# Redesigning a nanobody against a Clostridium DUF3870 protein

The starting design is a 119-residue nanobody that has no dependable position on its target when the two are modelled together. The target is a DUF3870 domain-containing protein from an unclassified Clostridium, and the sequence used may be just one domain of it.

Target sequence: MQYGKGTILVVGQAKPSREDAIYSLHGEFYISLVLEKESGKILNVECNTILHVTSDFVAEMFIGKSLRTDLELLEGEIRSRYFAMTQKPLIACMKDAYNRYMMVLEKERRL

Starting nanobody: QVQLVESGGGLVQAGGSLRLSCGASGTAFWLLMLGWYRQASGKQRELVASIIGDDYTEYADSVKGRFTISRDNAKNTVYLQMNSLKPEDTAVYYCKATRLGERSPYDYWGQGTQVTVSS

The predicted pose of the binder on its target:
């Protein structure tokens, strides 16, 4: 059993640069985050990067952090540790995933 | 703590246009869900428009096609473009910001700006 009923999946996306092979293969850069819904704690992460070492490094930065509290920390980590053409796309993907998480939280507030 | 200041209200003739602005002071503006609410005399405050991120927008049925919400994160400002105004749009308009991502969500409200649409 991998994920309990208190978890959700959010997927953020952004366009990489046209020169990036991710653009040629997918058209978009994606990040999937498995979250504990209430805390925003990131339990798992996968990006559609081409090389596994890149995706593993992103997962290591993100797992254990919270979309509720650690977004500025994560942005800083990306800017200081993730040196690739997808740096700004990764930051945009993270923010898009956060926006999707906010939509979940807002819908539940209304109910 | 977020503080919100609305501007751009006033008296306008029916069929006219106004653009409301709401300046936010505080950190991390991009983390906020933003919205415009209005309250006509003797009525409950109602949602007019809301925005999450740059383009996840929602509108009251009575304003769809006439009003547009937008945000400028570089200026920490949310806008409401109001076109084809009707006397029924007369109300005090309030800017709202919500920090849904925090452990205890807060709603922050502006002081309101009056919009009066004459026949």
């Amino acid at each position: 059993m991998q994920y309990g009923k208190g978890t959700i999946l959010v997927v953020g996306q952004a366009k990489p640069s046209r020169e990036d092979a991710i653009y040629s293969l997918h058209g978009e850069f994606y990040i999937s985050l498995v979250l504990e819904k209430e805390s925003g704690k990131i339990l798992n992460v996968e990006c559609n990067t081409i090389l596994h070492v890149t995706s593993d490094f992103v997962a290591e930065m993100f797992i254990g952090k919270s979309l509720r509290t650690d977004l500025e920390l994560l942005e800083g980590e990306i800017r200081s540790r993730y040196f690739a053409m997808t740096q700004k796309p990764l930051i945009a993907c993270m923010k898009d995933a956060y926006n999707r998480y906010m939509m979940v939280l807002e819908k539940e507030r209304r109910l | 703590q977020v503080q919100l200041v609305e501007s751009g209200g006033g008296l306008v003739q029916a069929g006219g246009s106004l653009r409301l602005s709401c300046g936010a002071s505080g950190t991390a503006f991009w983390l906020l869900m933003l919205g415009w609410y209005r309250q006509a005399s003797g009525k409950q405050r109602e949602l007019v428009a809301s925005i999450i991120g740059d383009d996840y927008t929602e509108y009251a049925d009575s304003v769809k096609g006439r009003f547009t919400i937008s945000r400028d994160n570089a200026k920490n400002t949310v806008y409401l473009q109001m076109n084809s105004l009707k006397p029924e749009d007369t109300a005090v308009y309030y800017c709202k910001a919500t920090r849904l991502g925090e452990r205890s969500p807060y709603d922050y409200w502006g002081q309101g700006t009056q919009v009066t649409v004459s026949s």

All structures here are computed, and every binding outcome is a prediction from a modelled interface, not a measurement. Residues are numbered sequentially along each chain, without an antibody numbering scheme, and swaps are always in the nanobody, mostly described by their loop: CDR1, CDR2 or CDR3. Each design is built from and compared with the best so far, called the reference.

## E102A

Can you order E102A without worrying about losing binding? No, binding is predicted to drop.

The swap trims an acidic CDR3 side chain to a methyl group. Neither version settles on the target, so contacts cannot explain the drop, and the starting design remains the reference.

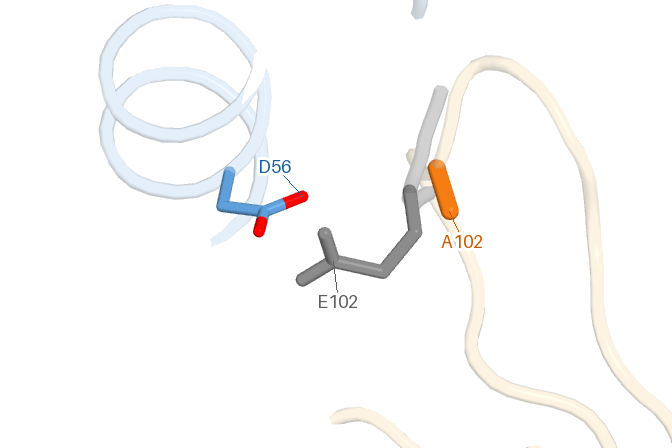
E102A near target Asp56, with the old binder laid onto the new pose; in all close-ups the old side chain is gray, the new one orange and target residues blue. Throughout, dashed lines are the polar contacts of just the one model drawn; the description keeps to bonds found in a majority of the models.

## M33R

Would M33R help or hurt the interaction with the target? It is predicted to hurt.

A flexible, nonpolar methionine in CDR1 becomes a positively charged arginine. The nanobody's placement is uncertain before and after, so no particular contact can be blamed. Met33 stays.

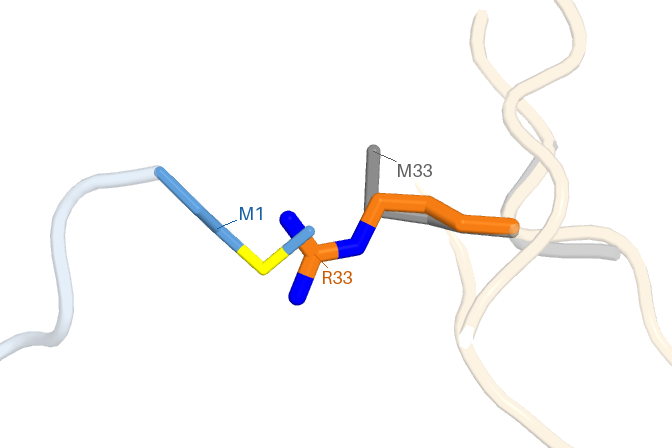
M33R near target Met1, with the old binder laid onto the new pose.

## L100T

How does the L100T variant bind compared with the reference? It is expected to bind more weakly.

Threonine gives this CDR3 position a shorter, more polar side chain. Losing hydrophobic surface could matter, but without a reliable pose for either version that is only a guess. Leu100 is kept.

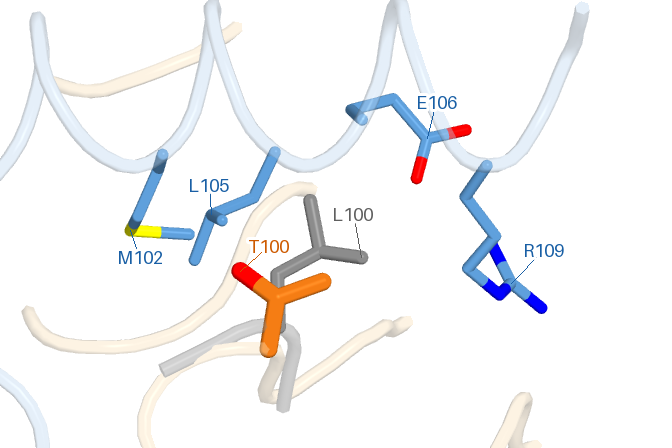
L100T with target Met102, Leu105, Glu106 and Arg109.

## L31Y

What is the verdict on L31Y: tighter, looser or the same binding? Much tighter, the prediction says.

The previously unplaced nanobody now takes up a definite position. Tyr31, in CDR1, rests against the target's helical residues Leu71, Glu72, Lys95 and Tyr98. It hydrogen-bonds to target Glu75, and a backbone hydrogen bond links it to target Tyr98.

A ring tipped with a hydroxyl plausibly suits this mix of greasy and charged neighbours, though that does not show tyrosine is the only residue that can serve. This design becomes the reference.

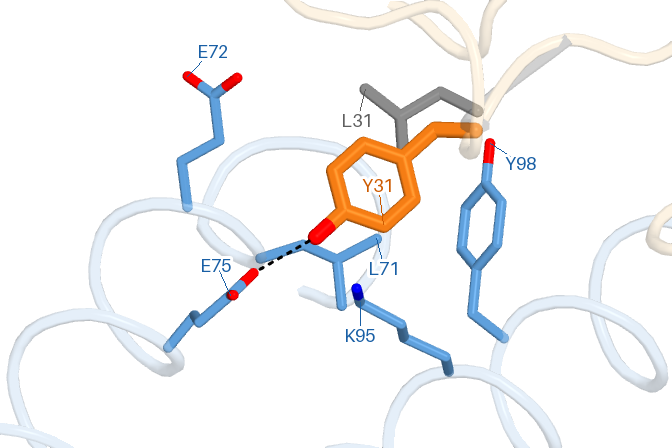
L31Y with target Leu71, Glu72, Glu75, Lys95 and Tyr98.

## I52M, G53N and G101W

Consider I52M, G53N and G101W together: do they raise, lower or preserve binding? They lower predicted binding sharply.

In the reference, CDR2's Ile52 lies against target Asn99, Met102 and Met103, while Gly53 just grazes target Asn99. In CDR3, Gly101 makes a backbone hydrogen bond to target Arg68. After the swaps, the nanobody no longer has a reliable placement.

Replacing both glycines may crowd the interface, and methionine may fit less snugly than branched isoleucine. The effects cannot be separated, and none of the swaps is kept.

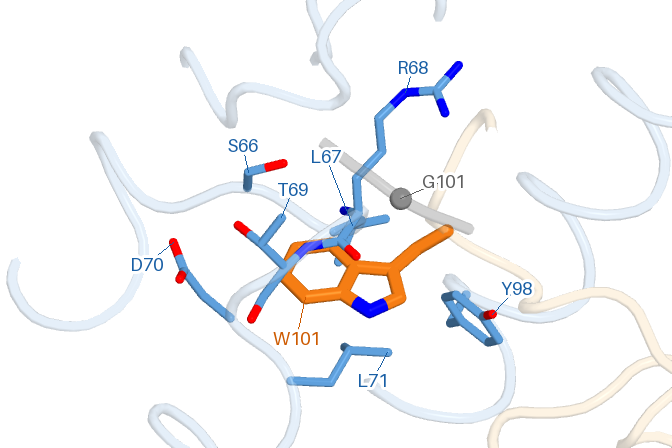
G101W with target Arg68, Thr69, Leu71 and Tyr98 among the surrounding residues, the variant laid onto the earlier design's pose.

## M33N

Is M33N safe to order without losing binding? No, a large drop is predicted.

The reference's Met33 lies across target Met102 and Glu106. With the shorter, polar asparagine, the whole pose becomes uncertain. Asparagine probably cannot supply the nonpolar contact that target Met102 favors, so Met33 stays.

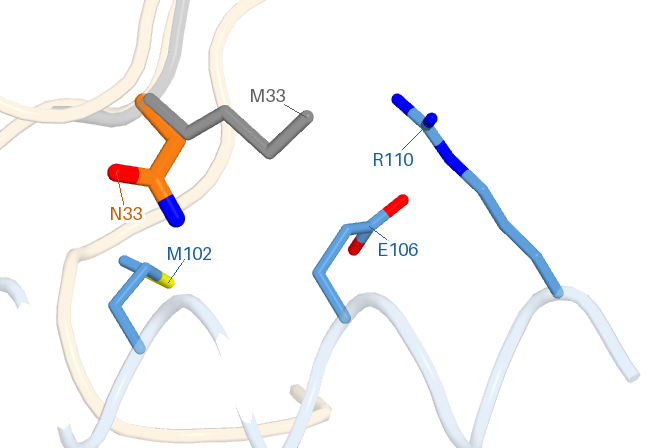
M33N with target Met102, Glu106 and Arg110, the variant laid onto the earlier design's pose.

## M33K, G53H and E102S

Would M33K, G53H and E102S together help or hurt? They are predicted to hurt badly.

Beforehand, Met33 meets target Met102 and Glu106, Gly53 skims target Asn99, and Glu102 leans on target Thr69. Afterwards, the model cannot place the nanobody with any certainty.

Lysine might seem a natural partner for target Glu106, but it would also bring charge beside target Met102. Either of the other swaps could contribute to the loss too. The reference is unchanged.

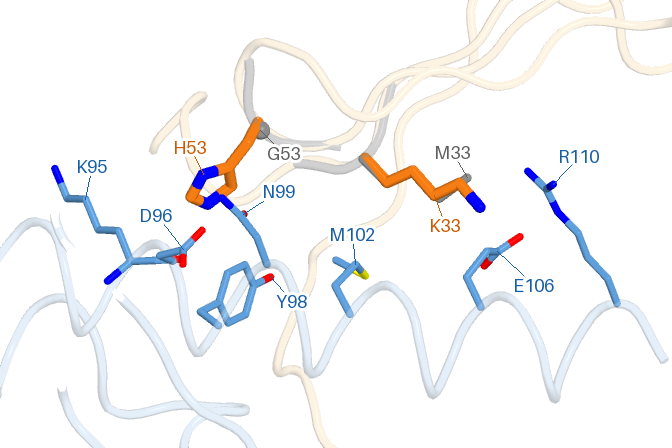
M33K and G53H with target Asn99, Met102, Glu106 and nearby residues, the variant laid onto the earlier design's pose.

## P105F

How does the P105F variant compare with the reference? It is predicted to bind more tightly.

Pro105 in CDR3 touches only target Arg109. Phenylalanine keeps that contact and also reaches target Leu105, while the nanobody's Ser104 gains a backbone hydrogen bond to target Arg68.

The larger ring probably covers more nonpolar surface on the target helix, and removing proline may let the neighbouring backbone adjust. This design is the new reference.

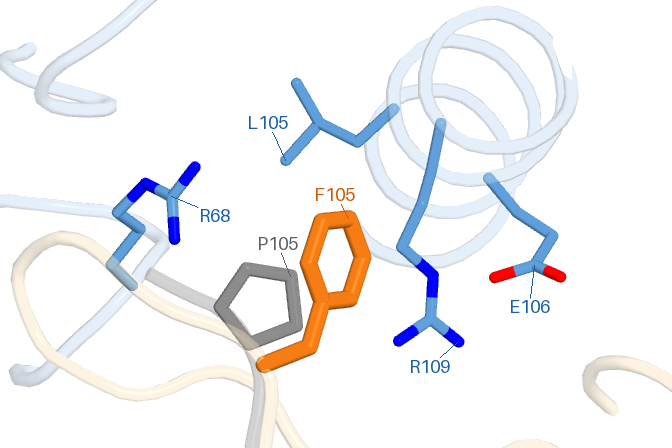
P105F with target Arg68, Leu105, Glu106 and Arg109.

## M33I

Is binding tighter, looser or the same with M33I? Looser, according to the prediction.

Isoleucine touches target Met102 and Glu106 just as methionine does, so the contacts alone do not explain the loss. Being nonpolar seems not to be enough here, and methionine's longer, unbranched chain may simply fit better. Met33 is retained.

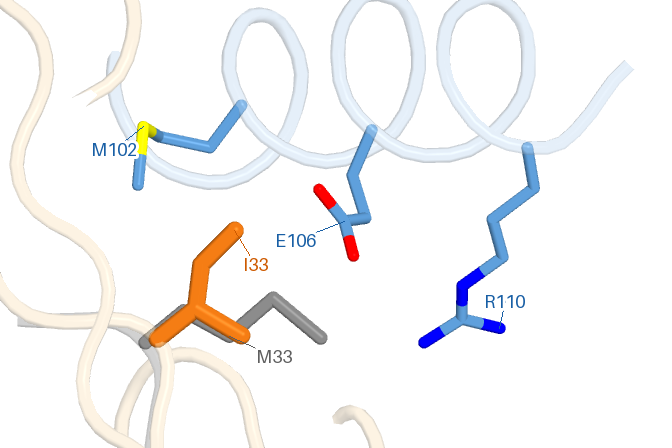
M33I with target Met102, Glu106 and Arg110.

## S104G

Does S104G raise, lower or preserve binding? It roughly preserves predicted binding.

Serine and glycine both hydrogen-bond to target Arg68 through the CDR3 backbone. That bond needs no side chain, which probably explains why losing the hydroxyl matters so little. With no clear gain, the reference keeps Ser104.

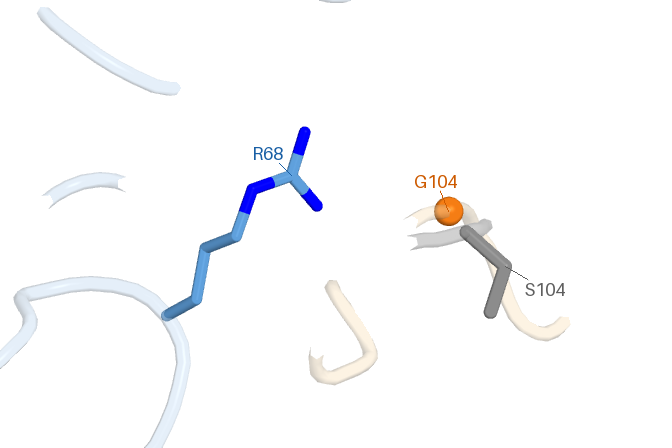
S104G with target Arg68.

## G101P

Can you order G101P without fear of losing binding? No, binding is expected to fall steeply.

Proline retains Gly101's backbone hydrogen bond to target Arg68, but the neighbours suffer. The nanobody's Leu100 loses contact with target Tyr101, and its Glu102 leaves target Thr69.

Glycine allows backbone angles that proline's ring forbids, so the swap likely bends CDR3 out of its fitted shape. Gly101 stays.

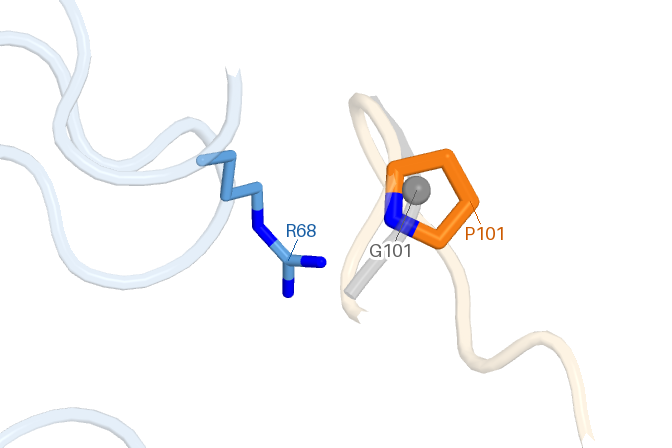
G101P with target Arg68.

## F105D

Would F105D help or hurt the interaction? The prediction is that it hurts.

Aspartate forms salt bridges with target Arg68 and Arg109. In exchange, it gives up phenylalanine's close fit against target Leu105 and Arg109, and the nanobody's Ser104 loses its backbone bond to target Arg68.

Charged groups must shed water to pair up, and these pairs apparently do not repay the lost nonpolar contact and hydrogen bond. Phe105 is kept.

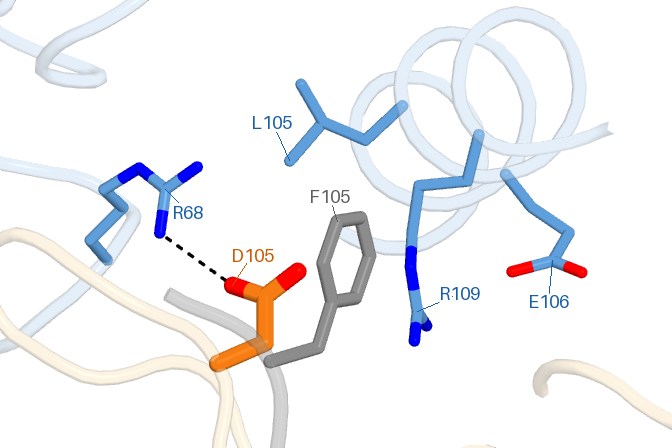
F105D with target Arg68, Leu105, Glu106 and Arg109.

## Y31L, Y56N and R99K

How does a design with Y31L, Y56N and R99K bind compared with the reference? It is predicted to bind more tightly.

In the current reference, Tyr31 touches target Leu71 and Tyr98, with a backbone hydrogen bond to the latter, but no longer bonds to target Glu75. Leucine keeps the remaining contacts, and neighbouring Trp30 gains one with target Tyr98. Tyrosine is evidently dispensable in this setting.

In CDR2, Tyr56 hydrogen-bonds to target Asp96 and Arg100 and lies against target Asn99, Arg100 and Met103. Asn56 keeps only the Met103 contact. In CDR3, Arg99 brushes target Met102, whereas Lys99 has no lasting partner.

These mostly reduced contacts do not readily explain the gain, and no single swap can take the credit. All three carry forward in the new reference.

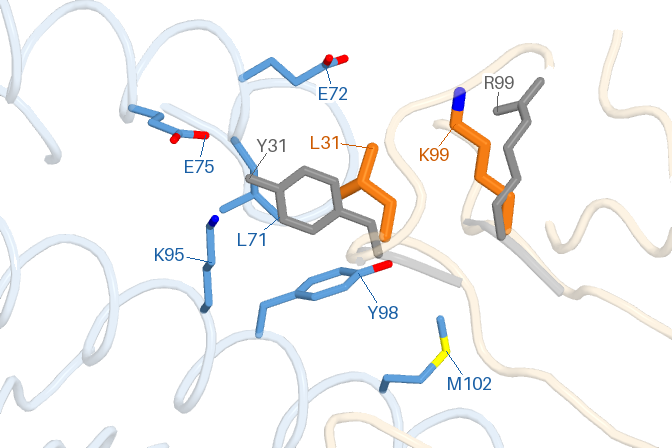
Y31L and R99K with target Leu71, Glu72, Glu75, Lys95, Tyr98 and Met102.

## G53N, T98S and G101F

What is the verdict on G53N, T98S and G101F: tighter, looser or the same? Far looser, by prediction.

Gly53 only grazes target Asn99, and Asn53 adds just a faint touch on target Asp96. In CDR3, Ser98 hydrogen-bonds to target Arg109, where Thr98 merely skims target Met102 and Arg109. Phe101 leans on target Thr69 but lacks glycine's backbone bond to target Arg68.

Elsewhere, Phe105 gains contact with target Glu106, Asn56 leaves target Met103, and Ser104 also loses its bond to target Arg68. Disrupted backbone bonding is a plausible cause, though the swaps are not tested separately. The reference stands.

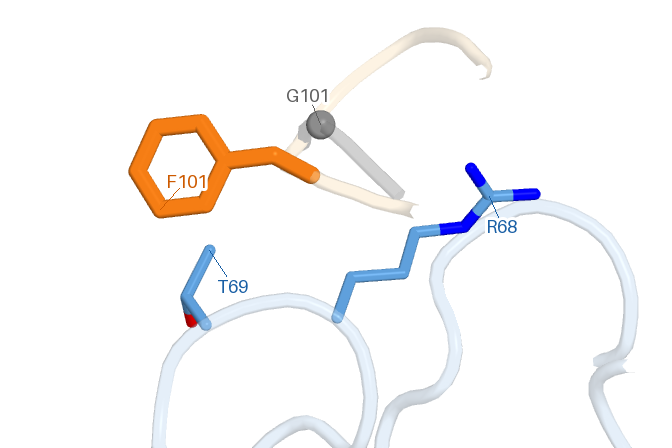
G101F with target Arg68 and Thr69.

## N56Y, E102P and S104G

Taken together, do N56Y, E102P and S104G raise, lower or preserve binding? They are predicted to leave it about the same.

Asn56 touches only target Met103, while tyrosine adds contact with target Asn99 and hydrogen bonds to target Asp96 and Arg100. Pro102 rests on target Thr69 as glutamate does, Gly104 keeps serine's backbone bond to target Arg68, and Phe105 picks up target Glu106.

The added contacts bring no net benefit, so either these positions are tolerant or gains and losses cancel. None of the swaps is adopted.

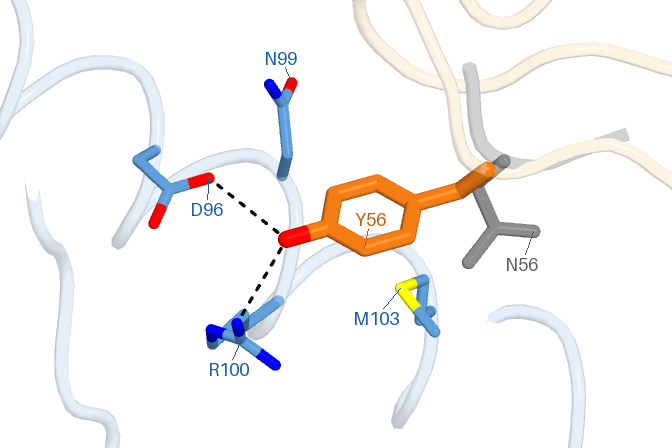
N56Y with target Asp96, Asn99, Arg100 and Met103.

## G53H

Can you order G53H and expect to keep binding? No, binding is predicted to weaken.

Histidine sits firmly against target Asn99, which glycine hardly reaches. The fuller contact does not explain the loss, but a side chain here may crowd the interface or strain the CDR2 turn. Gly53 stays.

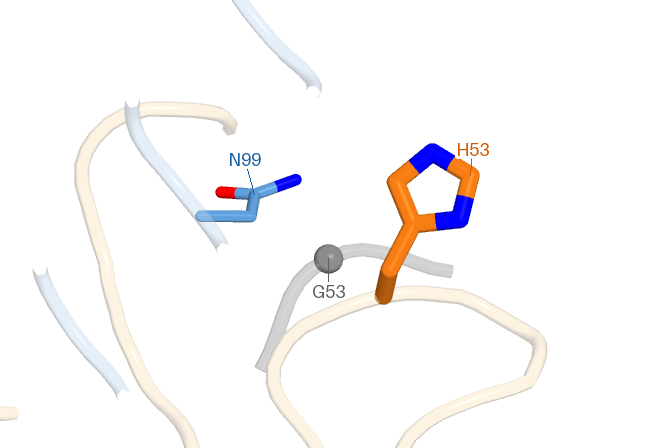
G53H with target Asn99.

## The final design

The best design overall is the one made by Y31L, Y56N and R99K. It has a confidently modelled interface and is predicted to bind far better than the start. Because position 31 returns to leucine, its only net swaps are Y56N, R99K and P105F.

Final nanobody: QVQLVESGGGLVQAGGSLRLSCGASGTAFWLLMLGWYRQASGKQRELVASIIGDDNTEYADSVKGRFTISRDNAKNTVYLQMNSLKPEDTAVYYCKATKLGERSFYDYWGQGTQVTVSS

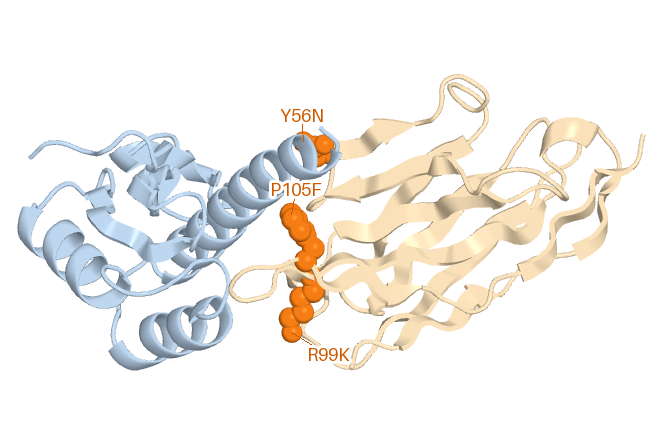
The whole final complex, with the target pale blue, the binder pale orange and side chains that differ from the start shown as orange spheres.

## What this target wants from a binder

The predictions favor nonpolar cover for the target's helical surface. The nanobody's Trp30 and Leu31 cover target Leu71 and Tyr98, and tyrosine also serves at 31. Met33, Ile52 and Leu100 converge on target Met102, with Leu100 also reaching target Arg68, Tyr98, Tyr101 and Leu105. Methionine is the best residue tried at binder position 33, and aromatic phenylalanine the best at 105, facing target Leu105 and Arg109.

They also favor a CDR3 whose backbone bonds to target Arg68 through positions 101 and 104. Glycine is preferred at 101, while serine or glycine serves at 104. The nanobody's Glu58 and Asp107 form salt bridges with target Arg110 and Arg109 respectively, and its Lys96 sits near the like charge of target Arg109, but none of these is tested by a swap. Binder positions 56 and 102 appear more forgiving, on evidence from combined swaps.

The predictions argue against polar, charged or branched replacements for Met33, bulk at Gly53, proline and probably large rings at Gly101, and trading Phe105 for salt bridges. On this target, extra contacts do not reliably mean better predicted binding, especially when they come at the cost of nonpolar fit or loop shape.